Side-chain variants of a minibinder against an Asgard Roadblock/LAMTOR2 domain protein

A loop glutamate, approached by several binder side chains at once, was the most distinctive residue of the site on this target, a Roadblock/LAMTOR2 domain-containing protein from the Asgard archaea. Beside it lay a hydrophobic patch around a leucine and a helix face rich in small side chains. All structures and binding outcomes described here were computed, not measured.

Target sequence: MDYSVEREKKRVAAMFDPSFEELQGKLRQIMEEASALAAGIRAWMLLSKEGLPISSAVPQGLEEAEIAAMAASILGVADLAAERMDQGILEEILMTNEKGLMIMKSAGEKAILVLAASKGMKTGLLVYAANTAAEKIAPLL

Starting binder sequence: DKNYLIGLFNDESLIKVFRVFAKLWKDGIKEGLPEPIVNVFKKQYLKHKKELKKRGVYYLAFIN

The 64-residue binder laid its N-terminal loop across target Phe20, Glu50 and Leu52. Its first helix reached from target Leu52 to Ala69, and its second met target Ser73, Val77 and the Glu50 loop. Each design was made from, and compared with, the current lead, initially the starting binder.

(1) Swapping leucine 24 to phenylalanine in the binder's first helix gave a design predicted to bind better. Leu24 had only grazed target Ser73, whereas Phe24 rested against target Ala69 and Met70. Binder Phe9 also gained contact with target Phe16. The larger ring probably filled space along the target helix that leucine had left open. This design became the current lead.

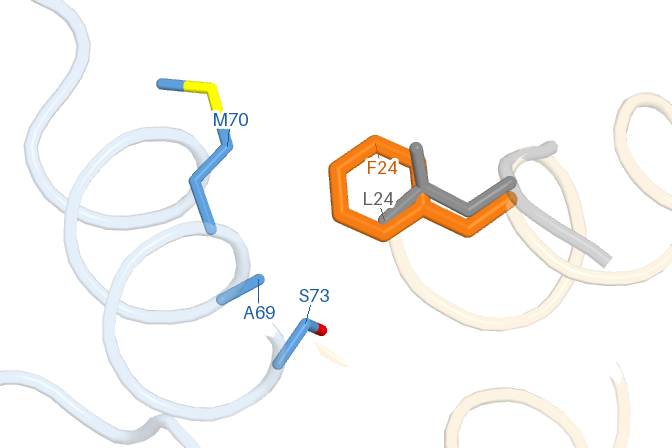
Leucine 24 to phenylalanine, with the old side chain in gray, the new one in orange, and target Ala69, Met70 and Ser73 in blue. Throughout, dashed lines are the polar contacts of just the one model drawn; the text counts only contacts that most of the models share.

(2) With glutamate 12 to serine, also in the first helix, predicted binding was worse. Glu12 had made no lasting contact with the target, and the variant could not be placed with confidence, so contacts did not explain the loss. Serine's weaker preference for helices may have contributed.

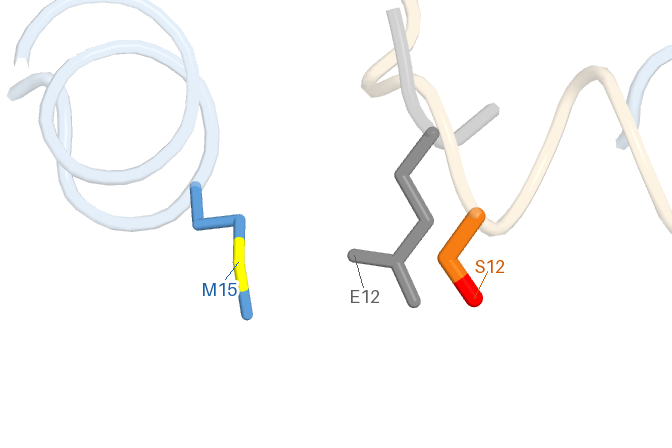
Glutamate 12 to serine, shown with target Met15.

(3) The swap of tyrosine 4 to phenylalanine in the binder's N-terminal loop was predicted to worsen binding. Tyr4 had lain against target Glu50, and no reliable arrangement emerged for the variant. Because only a hydroxyl was removed, the result suggested that a wholly nonpolar ring was a poorer neighbor for that carboxylate.

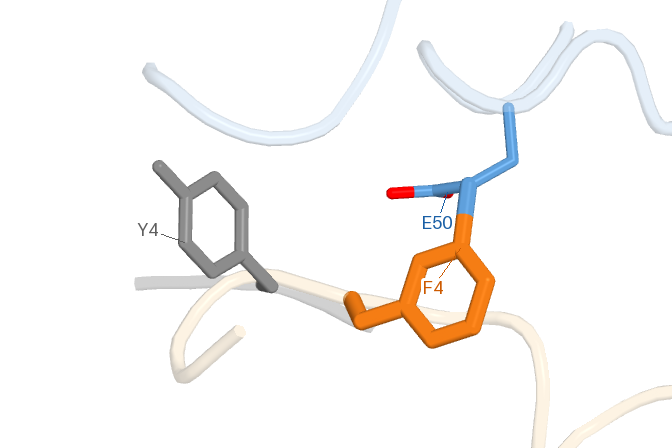
Tyrosine 4 to phenylalanine beside target Glu50.

(4) A design carrying phenylalanine 41 to asparagine in the second helix was predicted to bind far worse. Phe41 had covered target Ser73, but the position of the altered binder was uncertain. A short polar amide probably could not replace the ring's broad surface, either against the target or within the binder's own fold.

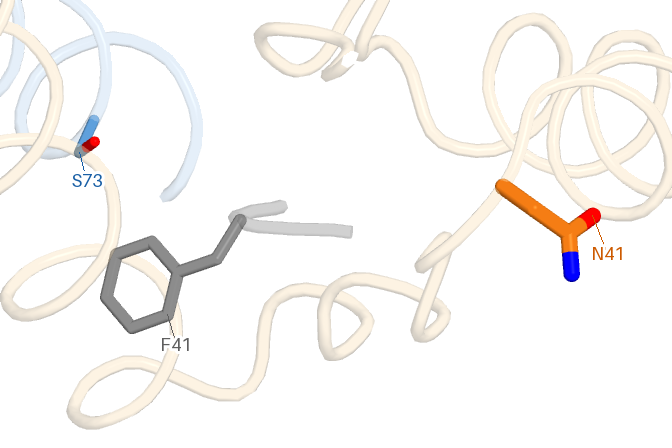
Phenylalanine 41 to asparagine near target Ser73.

(5) Two swaps, asparagine 10 to valine in the loop and lysine 16 to glycine in the first helix, together made predicted binding much worse. Binder Asn10 had touched target Phe16, while binder Lys16 had only brushed target Ala65. The variant yielded no dependable model of the complex. Glycine may have loosened the helix, although the two effects could not be separated.

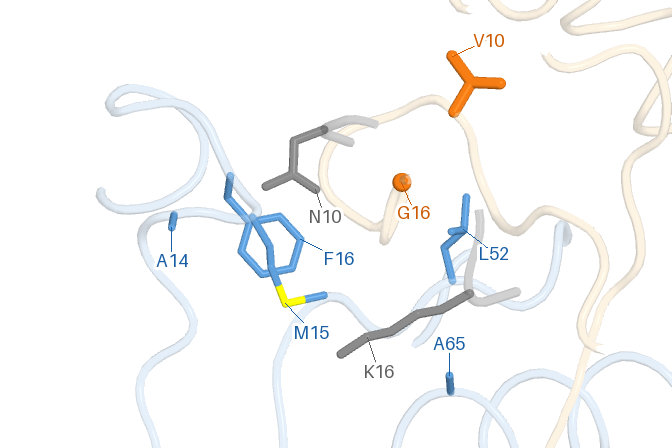
Asparagine 10 to valine and lysine 16 to glycine, with target Ala14, Met15, Phe16, Leu52 and Ala65.

(6) Changing valine 20 to glycine in the first helix left a binder expected to bind far worse. Val20 had sat against target Glu66 and Ala69, and without it the binder had no well-defined placement. Glycine removed the side chain and added backbone flexibility, either of which could have weakened the fit between binder and target helices.

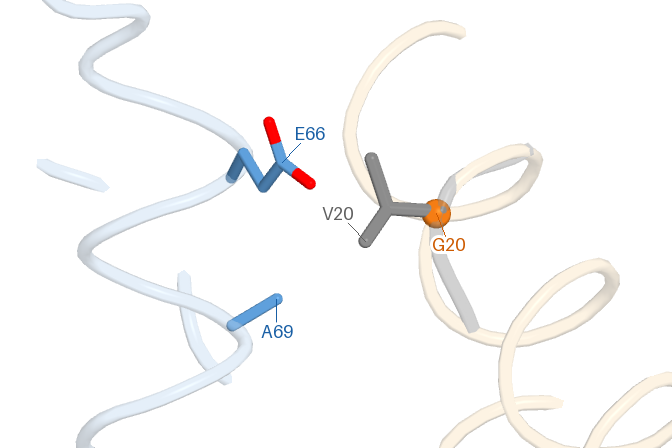
Valine 20 to glycine opposite target Glu66 and Ala69.

(7) The swap of tyrosine 4 to serine in the loop was predicted to make binding far better. Where the tyrosine had leaned on target Glu50, Ser4 formed a hydrogen bond to it, and neighboring binder Asn3 gained contact with target Glu109. Together with design 3, this suggested that the position favored a hydroxyl, especially on a short side chain that let the loop settle close to the target. Ser4 joined Phe24 in the current lead.

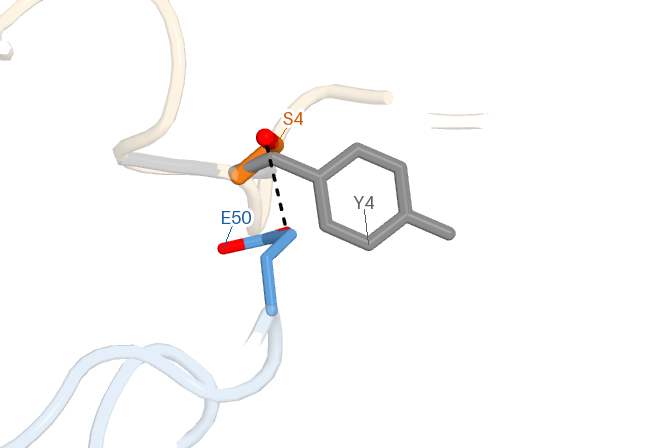
Tyrosine 4 to serine beside target Glu50.

(8) Serine 13 to glutamate in the first helix, combined with valine 40 to asparagine in the second, gave much worse predicted binding. Residue 13 skimmed target Leu52 both before and after. Val40 had contacted target Ser73 and Val77, whereas Asn40 kept only Val77. The binder shifted on the target, and its Val17 lost contact with target Ala65. This design alone could not assign the loss to either swap.

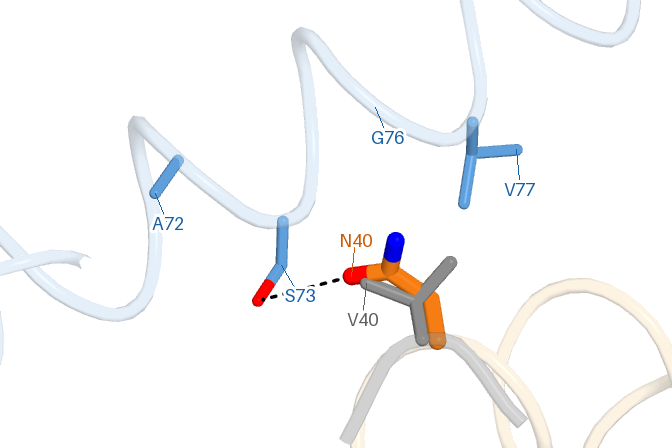
Valine 40 to asparagine, with target Ala72, Ser73, Gly76 and Val77.

(9) After the loop swap of phenylalanine 9 to valine, the design was predicted to bind far worse. Phe9 had spanned target Ser48, Leu52, Pro53 and Ile54, but Val9 reached only Leu52. Binder Leu5 picked up target Leu141, yet binder Asn3, Ile6 and Phe21 lost contact with target Glu109, Glu50 and Gly51, respectively. Valine appeared too short to fill the hydrophobic patch and hold the loop in place.

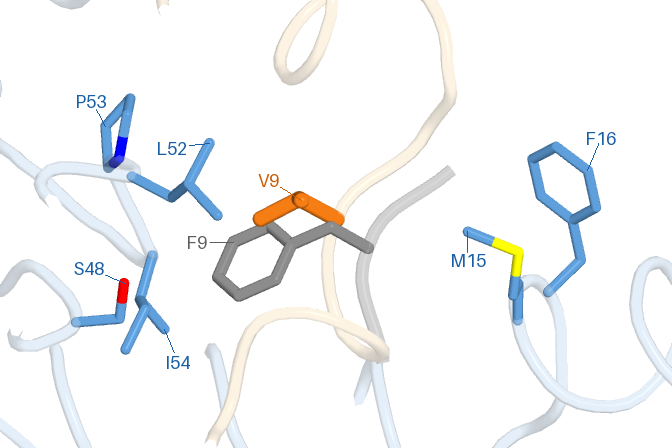
Phenylalanine 9 to valine, with target Ser48, Leu52, Pro53 and Ile54.

(10) Pairing isoleucine 6 to lysine in the loop with leucine 14 to alanine in the first helix made computed binding far worse. Both original side chains had pressed against target Leu52, and Ile6 had also met target Glu50. No trustworthy placement was found for the variant. Loss of nonpolar cover around Leu52 was a plausible cause, though neither swap was tested alone.

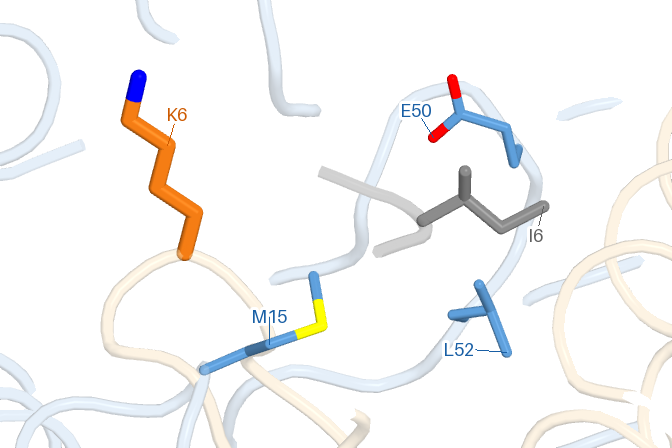
Isoleucine 6 to lysine, with target Met15, Glu50 and Leu52.

(11) A design combining asparagine 10 to proline in the loop with phenylalanine 21 to tyrosine in the first helix was predicted to bind better. Residue 10 stayed peripheral, trading a faint contact with target Val12 for one with target Phe20. Phe21 had rested on target Gly51 and Ala69, whereas Tyr21 lay against target Glu50 and Ala69 and hydrogen-bonded to the backbone of both. Binder Leu8 and Phe9 gained contact with target Phe20, and binder Leu5 with target Leu141, while binder His48 lost its hydrogen bond to the Glu50 backbone. The new hydroxyl may have tied the target's loop and helix to the binder, and proline may have steadied the binder's loop. Both swaps passed into the current lead.

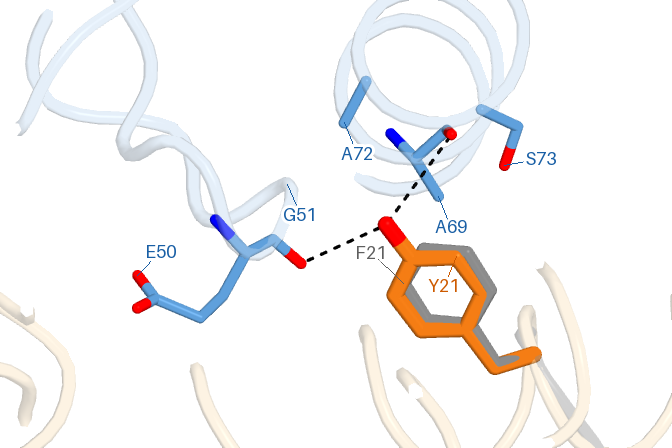
Phenylalanine 21 to tyrosine among target Glu50, Gly51, Ala69, Ala72 and Ser73.

(12) Asparagine 3 to aspartate and phenylalanine 9 to leucine, both in the loop, were together predicted to bind much worse. Asn3 had hydrogen-bonded to target Glu109 and, through its backbone, to target Lys49. Phe9 had occupied the patch formed by target Phe20, Ser48, Leu52, Pro53 and Ile54. The new complex could not be modelled confidently. Aspartate might have been repelled by Glu109, and leucine might have underfilled the patch.

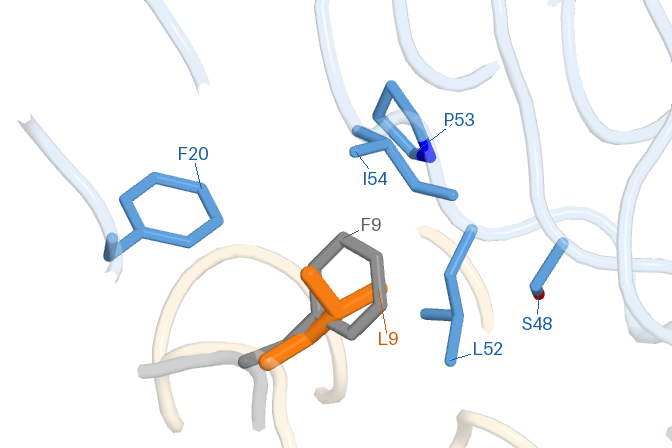
Phenylalanine 9 to leucine, with target Phe20, Ser48, Leu52, Pro53 and Ile54.

(13) Swapping glutamine 44 to arginine in the second helix worsened predicted binding. Gln44 had hydrogen-bonded to the backbone of target Lys49 and touched Glu50, but Arg44 bonded to the backbone of target Ala72 instead. Binder Lys47 gained a salt bridge to target Glu50, while binder Tyr21 and Phe24 lost their packing against target Glu50 and Glu66, respectively. The shorter amide seemed to fit the target loop better, and the new salt bridge apparently did not compensate.

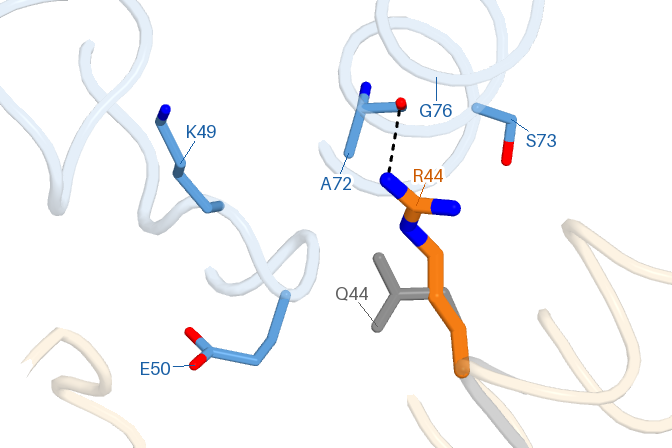
Glutamine 44 to arginine, with target Lys49, Glu50, Ala72, Ser73 and Gly76.

(14) With phenylalanine 9 to methionine in the loop and valine 40 to leucine in the second helix, binding was expected to be far worse. Met9 retained target Leu52 and Ile54 but not Phe20, Ser48 or Pro53. Leu40 kept target Val77 and exchanged Ser73 for Gly76. Binder Leu5 and Ile37 parted from target Leu141 and Val77, and binder Tyr21 lost its hydrogen bond to target Ala69. The thinner coverage at position 9 echoed design 9, although the bulkier Leu40 may also have contributed.

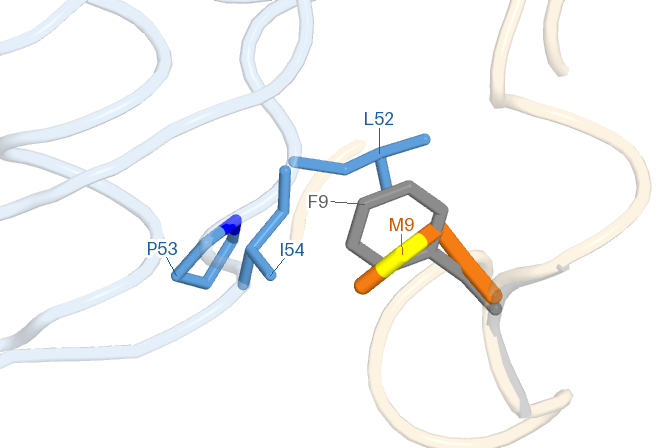
Phenylalanine 9 to methionine, with target Leu52, Pro53 and Ile54.

(15) The loop swap of leucine 8 to arginine left predicted binding about the same. Arg8 preserved the contact with target Phe20 and added a salt bridge to target Asp17 and a hydrogen bond to target Ser19. Binder Asn3 meanwhile lost its hydrogen bond to target Glu109. That loss, or the cost of stripping water from charged groups, may have offset the gains. The current lead kept Leu8.

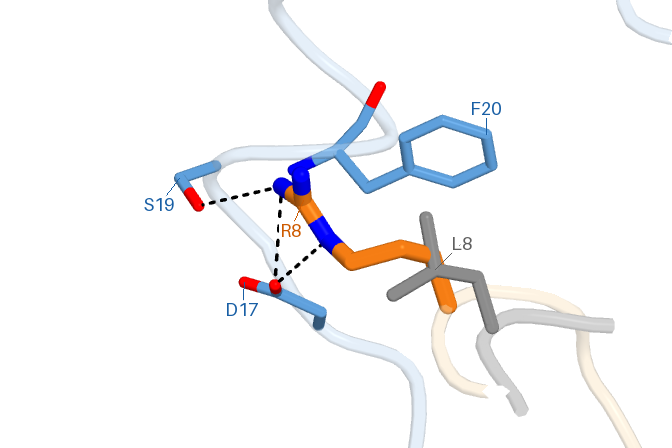
Leucine 8 to arginine, with target Asp17, Ser19 and Phe20.

(16) Valine 40 to asparagine, this time alone, produced little change in predicted binding. Asn40 still contacted target Ser73 and Val77 and added a hydrogen bond to Ser73. However, binder Tyr21 lost its hydrogen bond and packing with target Glu50, and binder Ile37 left target Val77. This tolerance pointed to Glu13, or to the combination, as the trouble in design 8, though the lead had changed since then. Val40 was retained.

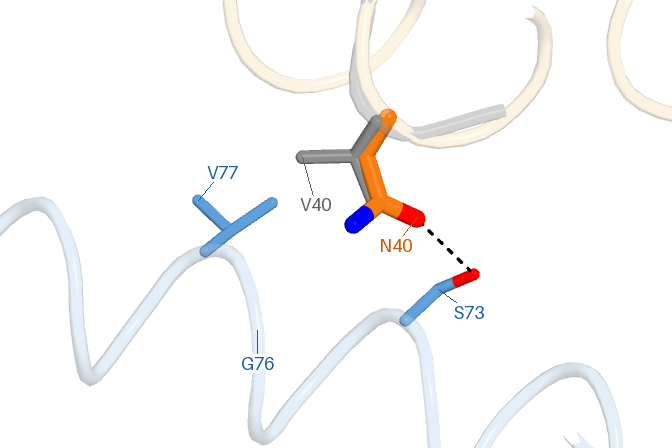
Valine 40 to asparagine, with target Ser73, Gly76 and Val77.

(17) A design with tyrosine 21 to leucine in the first helix was predicted to bind worse. Leu21 still touched target Ala69 but no longer reached Glu50, and the hydrogen bonds to their backbones disappeared. Binder Val17 and Val40 gained contacts with target Gly51 and Gly76, while binder Phe24 lost target Glu66. The result supported a role for tyrosine here, without separating its ring from its hydroxyl.

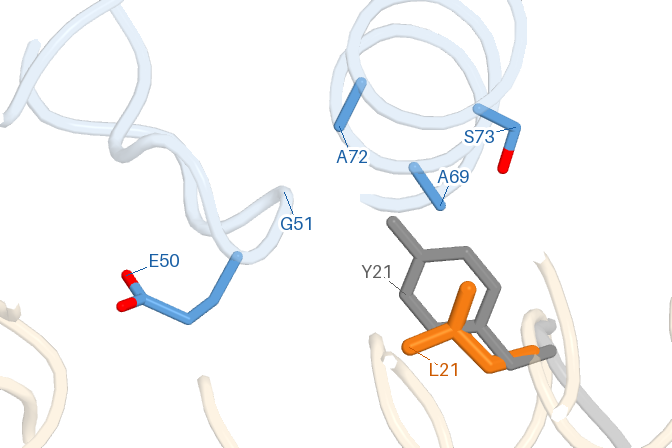
Tyrosine 21 to leucine among target Glu50, Gly51, Ala69, Ala72 and Ser73.

Design 11 ranked best overall. It differed from the starting binder at Ser4, Pro10, Tyr21 and Phe24, was predicted to bind far better than that binder, and had a confidently modelled interface.

Final binder sequence: DKNSLIGLFPDESLIKVFRVYAKFWKDGIKEGLPEPIVNVFKKQYLKHKKELKKRGVYYLAFIN

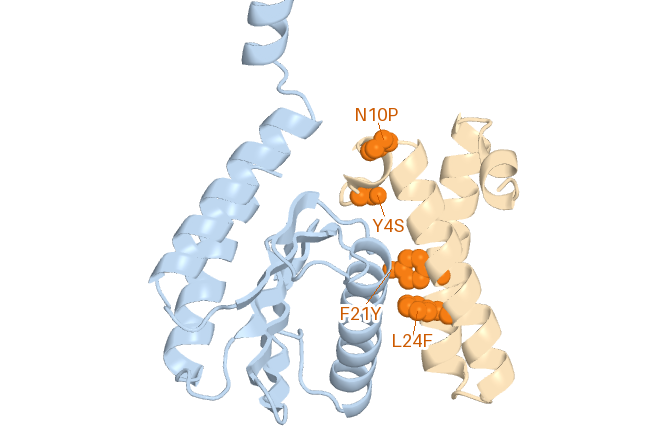
The final complex, with the target in pale blue, the binder in pale orange and the side chains that differ from the start as orange spheres.

On the target's hydrophobic patch, the predictions favored phenylalanine at binder position 9, with nonpolar Ile6, Leu14 and Val17 completing the cover of target Leu52. Around target Lys49 and Glu50, they favored neutral hydrogen-bonding groups of suitable reach: serine at binder position 4, tyrosine at 21 and glutamine at 44. Along the target helix, they favored valine at binder position 20 and aromatic rings at 24 and 41. Binder position 8 tolerated arginine and position 40 asparagine, while the separate value of Pro10 remained unknown.

The predictions argued against smaller aliphatic side chains at binder position 9 (valine alone, leucine and methionine in paired swaps), phenylalanine at 4, serine at 12, glycine in the first helix, leucine at 21, asparagine at 41 and arginine at 44. Designs that added salt bridges brought no predicted gain, whereas the favored ones combined close aromatic packing with hydrogen bonds to the target's Glu50 loop.